Nanobody design against the transposon-encoded protein TnpV

The target was TnpV, possibly a single domain of the protein: MNEFNQSPFTEAFAYDTRLGIYVLRPDLHWGQFSEADQKRIGSKWVLICSALTDRVADLEVQMMDALERMYSAKDEEEMHQLNNEMMEYASIACDLNILARKVYDDLAKAHF

The starting binder was a nanobody, numbered sequentially along its chain: EVQLVESGGGLVQAGGSLRLSCVASGIPVRYNYLAWYRQPPGNERDWVATILGSKINYADSVKGRFTVSRDNAKNTLYLQMNSLEPEDTATYYCWDKPVGIWGQGTLVTVSS

All structures and outcomes here were computed, and none was checked by experiment.

The first candidate was Y31L, in CDR1, where the tyrosine lay against target E88 and Y89 and hydrogen-bonded to Q62 through its backbone. The replacement was predicted to be advantageous and gave the new working design. Leucine kept the contact with Y89, although binder S54 lost its backbone hydrogen bond to target D65. A smaller aliphatic side chain probably fitted this helical surface better than a ring.

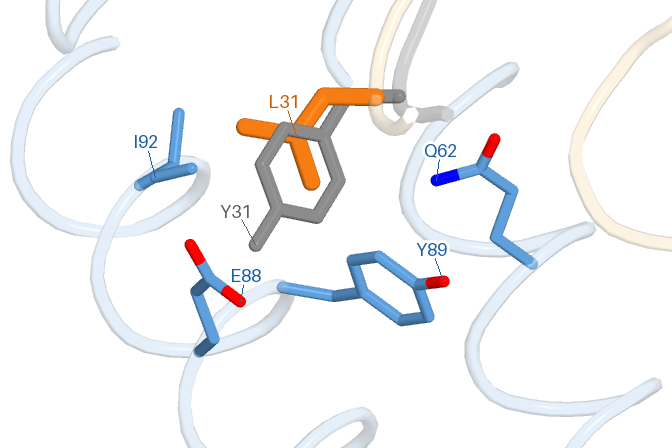
Y31L beside target Q62, E88, Y89 and I92, with the old side chain in gray, the new one in orange and target residues in blue. Dashes in these pictures mark polar contacts in a single prediction; the text follows the consensus of the predictions, so the two can differ.

Y33R changed a CDR1 tyrosine that only grazed target D58. Computed binding went up, and R33 joined the working design. The arginine rested against D58 and formed a salt bridge with it, so the gain probably came from giving that carboxylate a positive partner.

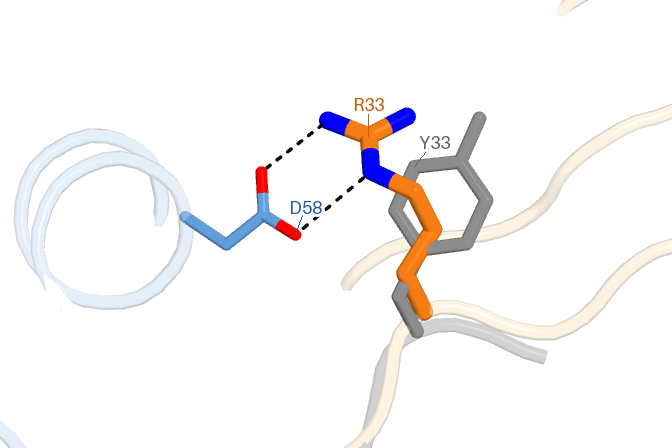
Y33R with target D58.

In CDR3, V99L enlarged a valine that touched target F4, Y15 and Y22. This was predicted to weaken binding, and valine stayed. Leucine reached I21 and kept both tyrosines but lost F4, while the backbone hydrogen bond between binder W102 and target M1 disappeared. The longer side chain may have sat poorly against the target's N-terminal segment.

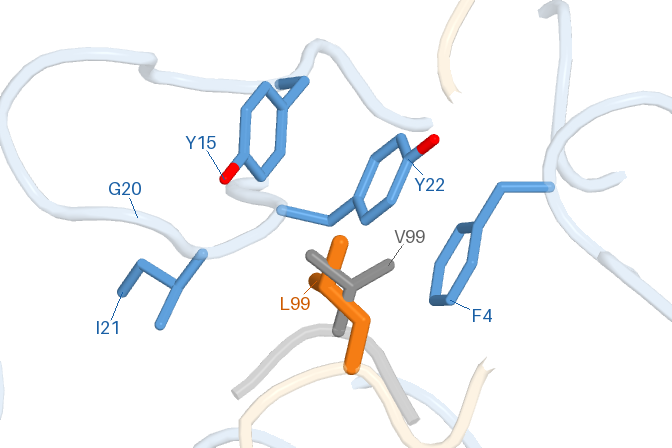
V99L among target F4, Y15, I21 and Y22.

G53Q added a side chain to a CDR2 glycine that had little contact with the target beyond brushing Q62. It was predicted to be severely damaging and was dropped. Glutamine hydrogen-bonded to target Y89, but binder G26 lost its backbone bond to target Y15. The loop may have needed glycine's small size or backbone freedom.

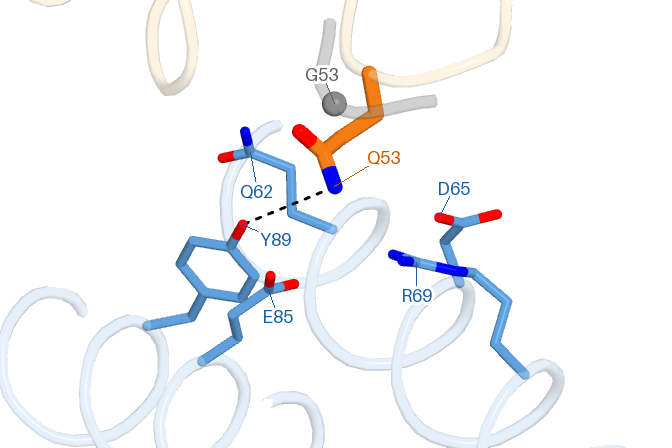
G53Q near target Q62, D65 and Y89.

The candidate R33Y+L52H+P98D altered all three CDRs. R33 had paired with target D58, L52 had covered D58, V61 and Q62, and P98 had leaned on R55. Computed binding fell sharply, and the working design was retained. No reliable pose emerged, so the loss could not be traced to any one replacement.

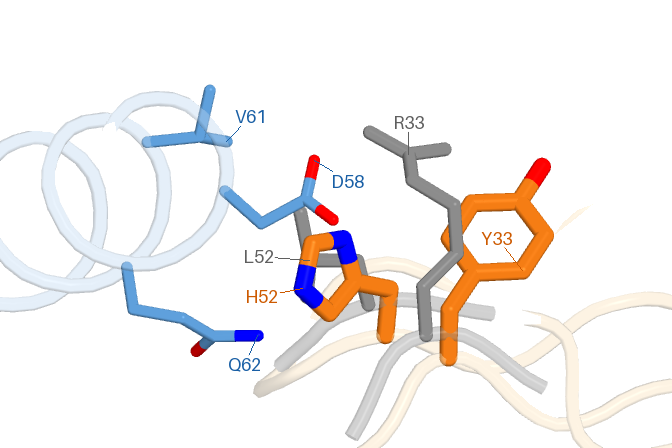
R33Y and L52H with target D58, V61 and Q62.

G53Y put an aromatic ring on the glycine next to target Q62. The prediction was strongly deleterious, and glycine was kept. The complex could not be modelled with confidence, but together with G53Q the result suggested that large side chains were unwelcome here.

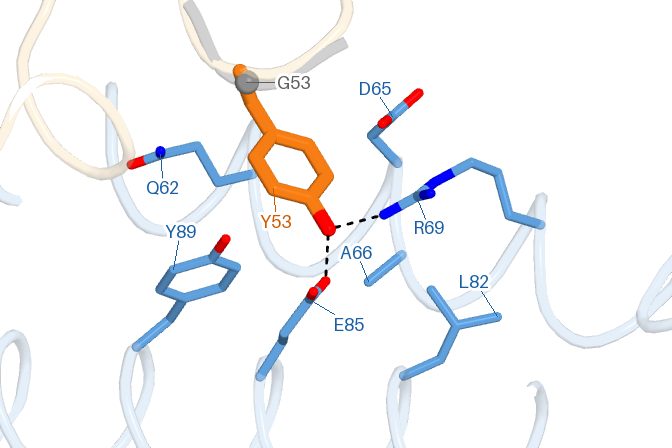
G53Y with target Q62, D65, R69 and Y89.

L31Y+R33Y+P98G restored both original tyrosines and removed a proline. L31 had contacted target Q62 and Y89, R33 had bridged to D58, and P98 had touched R55. The combination was predicted to weaken binding greatly and was discarded. Y31 hydrogen-bonded to target E88, but Y33 met D58 without a salt bridge, G98 hardly reached the target, and binder N32 lost its hydrogen bond to target R55. Undoing two earlier gains probably contributed, and the share of P98G remained unknown.

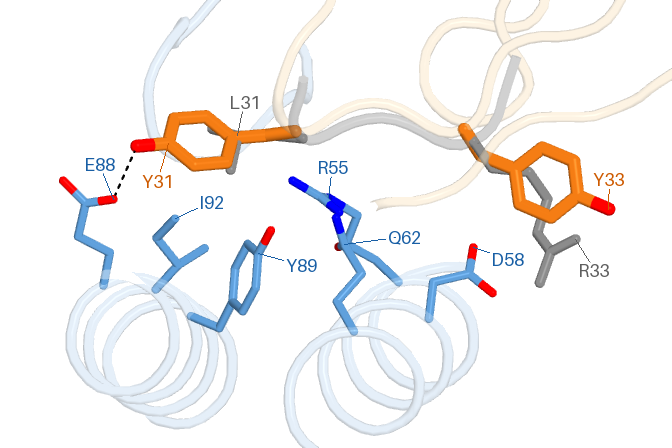
L31Y and R33Y with target D58, Q62, E88 and Y89.

L52H was then tried alone, replacing the CDR2 leucine that lay across target D58, V61 and Q62. Computed binding dropped steeply, so leucine remained. There was no dependable pose to inspect, though a polar ring plausibly made a poor cover for V61. This replacement could by itself have accounted for the result of R33Y+L52H+P98D.

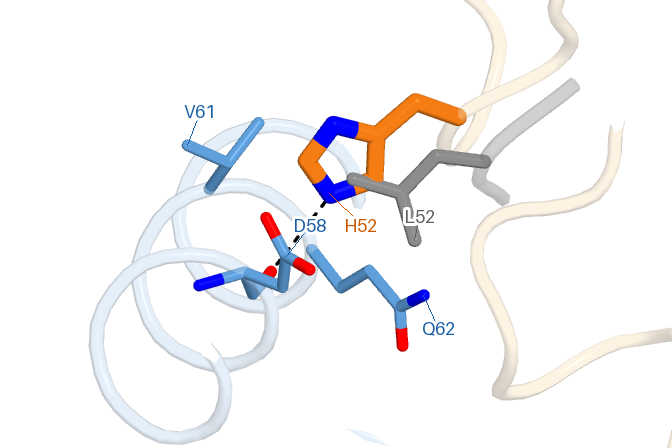
L52H against target D58, V61 and Q62.

L52T+P98D+I101Y changed the same leucine along with two CDR3 residues, P98 on target R55 and I101 on target N2. The set was predicted to be highly damaging and was not kept. The model gave no trustworthy pose, and the three effects could not be separated.

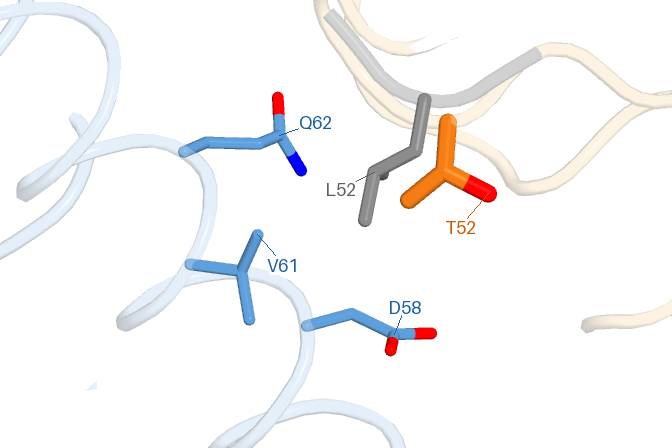
L52T with target D58, V61 and Q62.

V99P returned to the valine beside target F4, Y15 and Y22. Proline was predicted to strengthen binding and entered the working design. It held on to F4 and traded the tyrosines for L47 and I48. Binder V2 gained a backbone hydrogen bond to target N5, while binder P98 left target R55 and binder G26 lost its bond to target Y15. A compact, rigid residue seemed to seat the loop on this hydrophobic patch in a way that leucine had not.

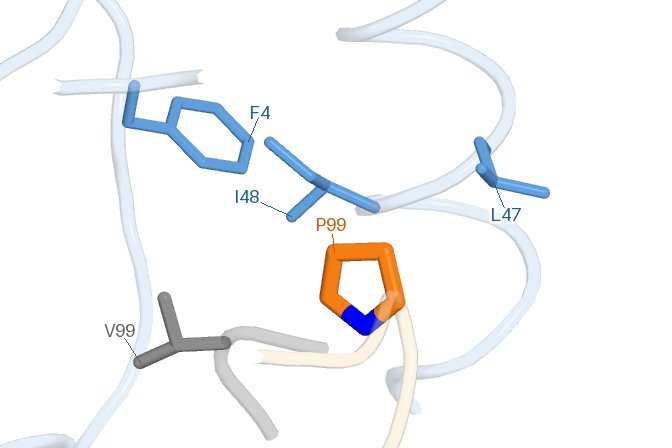
V99P with target F4, L47 and I48, the old binder laid onto the new pose.

L31K introduced a charge where leucine touched target Y89 and made backbone hydrogen bonds to R55 and Q62. Computed binding went down, and the working design kept L31. Lysine formed a salt bridge with target E88 and a hydrogen bond to the T17 backbone, but gave up Y89 and R55. The new polar contacts apparently did not repay the lost packing.

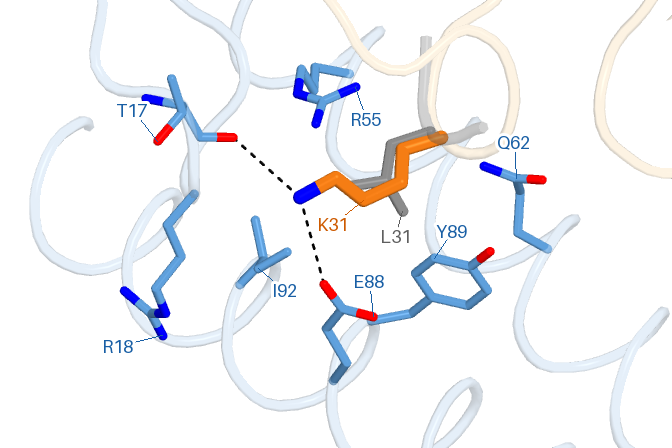
L31K among target T17, R55, Q62, E88 and Y89.

P28I replaced a CDR1 proline resting on target Y15 and G20. It was predicted to be neutral and was not adopted. Isoleucine lay on target T17 instead. Binder G26 gained a hydrogen bond to T17, while binder N32 and K97 lost theirs to the target G20 backbone and binder V2 lost its bond to target N5. Gains and losses may have roughly cancelled.

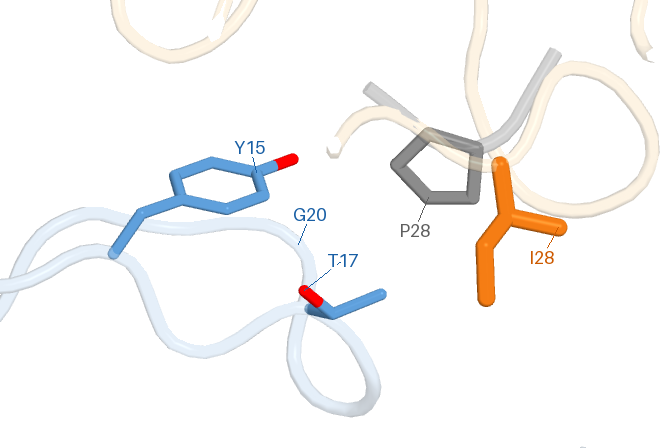
P28I with target Y15, T17 and G20.

P28I+I56T+G100D combined that replacement of the proline on target Y15 and G20 with changes at I56 in CDR2 and G100 in CDR3, neither of which had a lasting target contact. This candidate was predicted to be beneficial, and all three replacements passed into the working design. I28 again touched target T17, while T56 and D100 made no stable contact. Since P28I alone had been neutral, one or both of the others probably mattered, but the contacts did not show how.

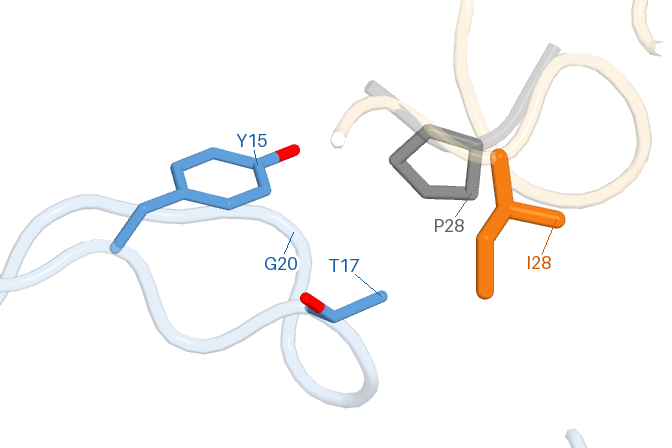
P28I, as part of the triple replacement, with target Y15, T17 and G20.

I28Y placed a ring where isoleucine met target T17. It was predicted to be strongly deleterious, leaving I28 in place. Tyrosine still touched T17, but the hydrogen bonds from binder V2 to target N5 and from binder K97 to target G20 were lost. P28I alone had lost these too without harm, so the contacts did not explain the drop, though the ring's bulk may have played a part.

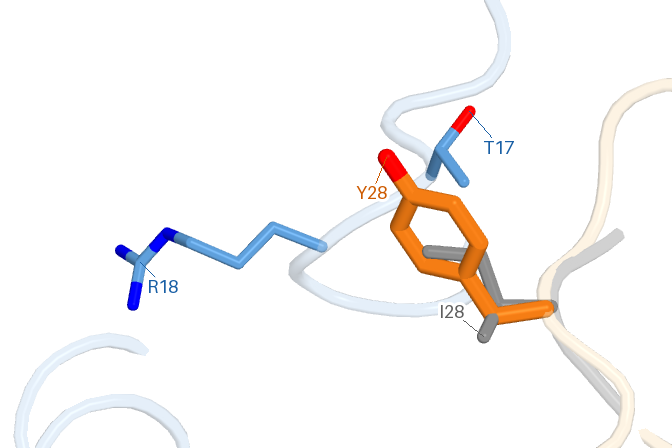
I28Y beside target T17 and R18.

L31F changed the leucine that now lay on target Y89 and I92, its backbone bonded to R55 and Q62. Computed binding went down by a wide margin, and the candidate was set aside. Phenylalanine preserved both backbone bonds and touched E88 and Y89, but not I92. As with tyrosine, a flat ring seemed to fit less well than branched leucine.

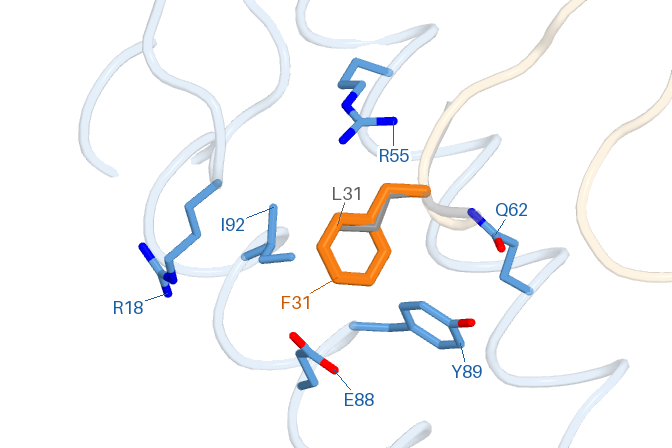
L31F with target R55, Q62, E88, Y89 and I92.

L52M offered another hydrophobic side chain in place of the leucine on target D58, V61 and Q62. The replacement was predicted to weaken binding and was not carried forward. Methionine kept D58 and Q62 and added a backbone hydrogen bond to Q62, yet missed V61. That nonpolar contact may have depended on leucine's branched shape.

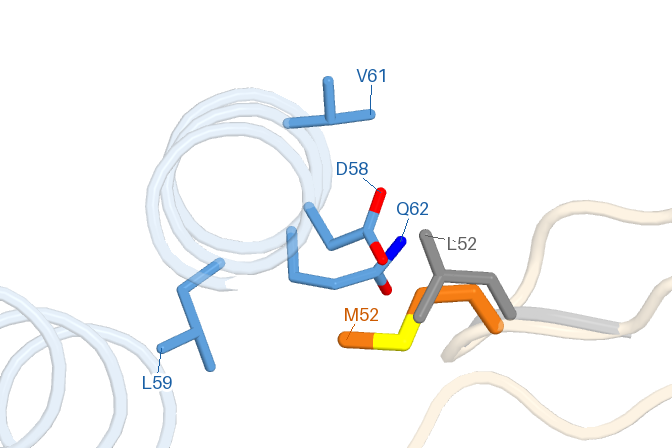
L52M with target D58, V61 and Q62.

G26D+L31F+G53A changed the leucine on target Y89 and I92 and two glycines, G26 just touching target Y15 and T17, and G53 just touching Q62. It was predicted to be very damaging, so the working design stood. The binder shifted, with F31 meeting target L59, E88, Y89 and I92, A53 meeting Q62 and D65, and D26 making no lasting contact. Binder V2, I28 and K97 lost contacts. L31F had been heavily penalized alone, so the glycine replacements could not be judged.

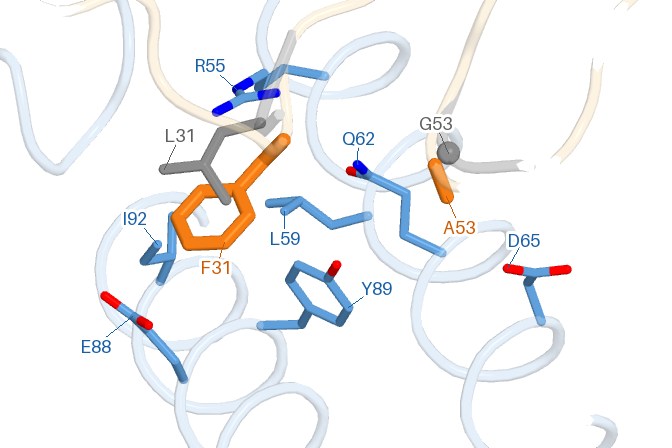
L31F and G53A with target L59, Q62, D65, Y89 and I92.

In I28V+R33F+S54F, the outgoing residues were I28 on target T17, R33 paired with D58, and S54 hydrogen-bonded to D65. Computed binding declined sharply, and none of the replacements was kept. The pose was uncertain. Taking polar partners away from two aspartates was a plausible cause, although no replacement was tested alone.

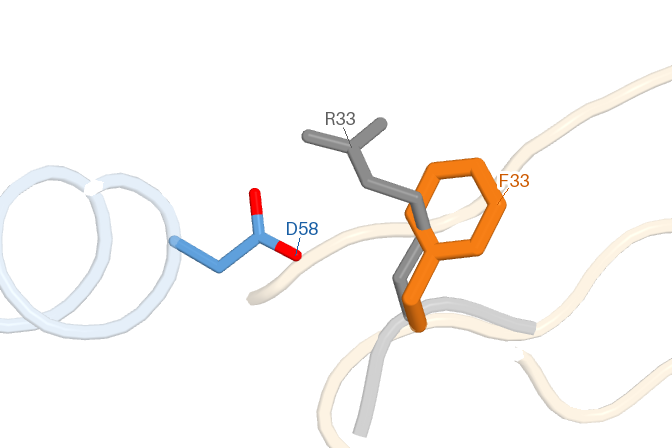
R33F with target D58, the variant laid onto the earlier design's pose.

L52G removed the side chain covering target D58, V61 and Q62. This was predicted to weaken binding greatly, and leucine was retained. Glycine only skimmed Q62, and binder K97 lost its contacts with target G20 and R55. Like the histidine and methionine variants, it suggested that leucine's close fit on this helix was hard to replace.

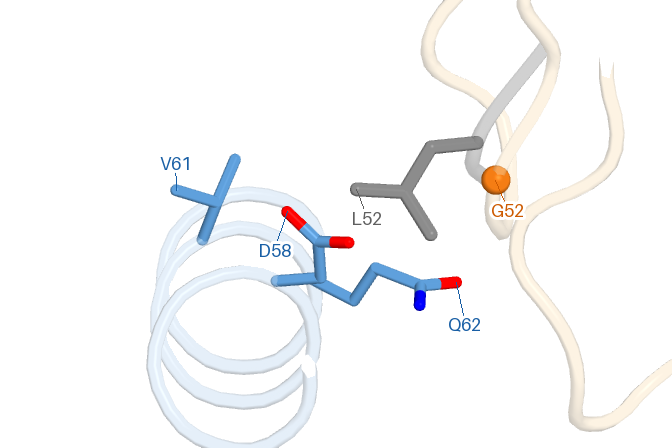
L52G with target D58, V61 and Q62.

The best design overall was P28I+Y31L+Y33R+I56T+V99P+G100D, with a confidently modelled interface and much stronger predicted binding than the start: EVQLVESGGGLVQAGGSLRLSCVASGIIVRLNRLAWYRQPPGNERDWVATILGSKTNYADSVKGRFTVSRDNAKNTLYLQMNSLEPEDTATYYCWDKPPDIWGQGTLVTVSS

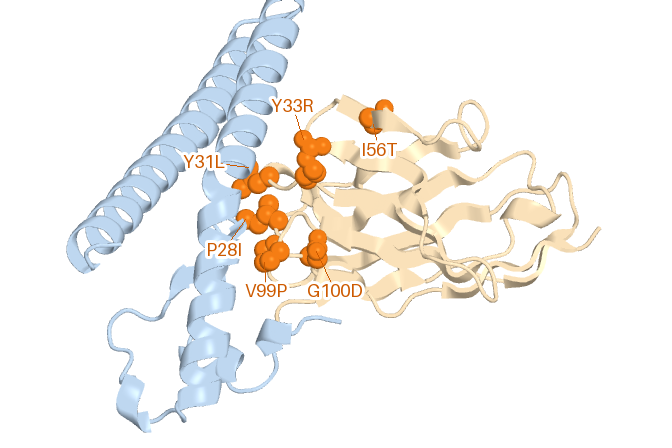
The final complex, with the target in pale blue, the binder in pale orange and the side chains that differ from the start as orange spheres.

On this target, the predictions favored leucine at binder position 31 against target Y89 and I92, arginine at 33 opposite D58, leucine at 52 over V61, and proline at 99 on F4 and I48. Position 53 did best as glycine, and 28 tolerated proline or isoleucine. T56 and D100 were favored only as part of a combination. The modelled interface also included binder S54 on target D65, binder R30 on target E88, and backbone hydrogen bonds from binder V2 and W102 to the target's N-terminus, though none was tested singly. The predictions argued against aromatic rings at binder positions 28, 31, 52 and 53, glutamine at 53, methionine or glycine at 52, leucine at 99, and trading the packing at 31 for a salt bridge.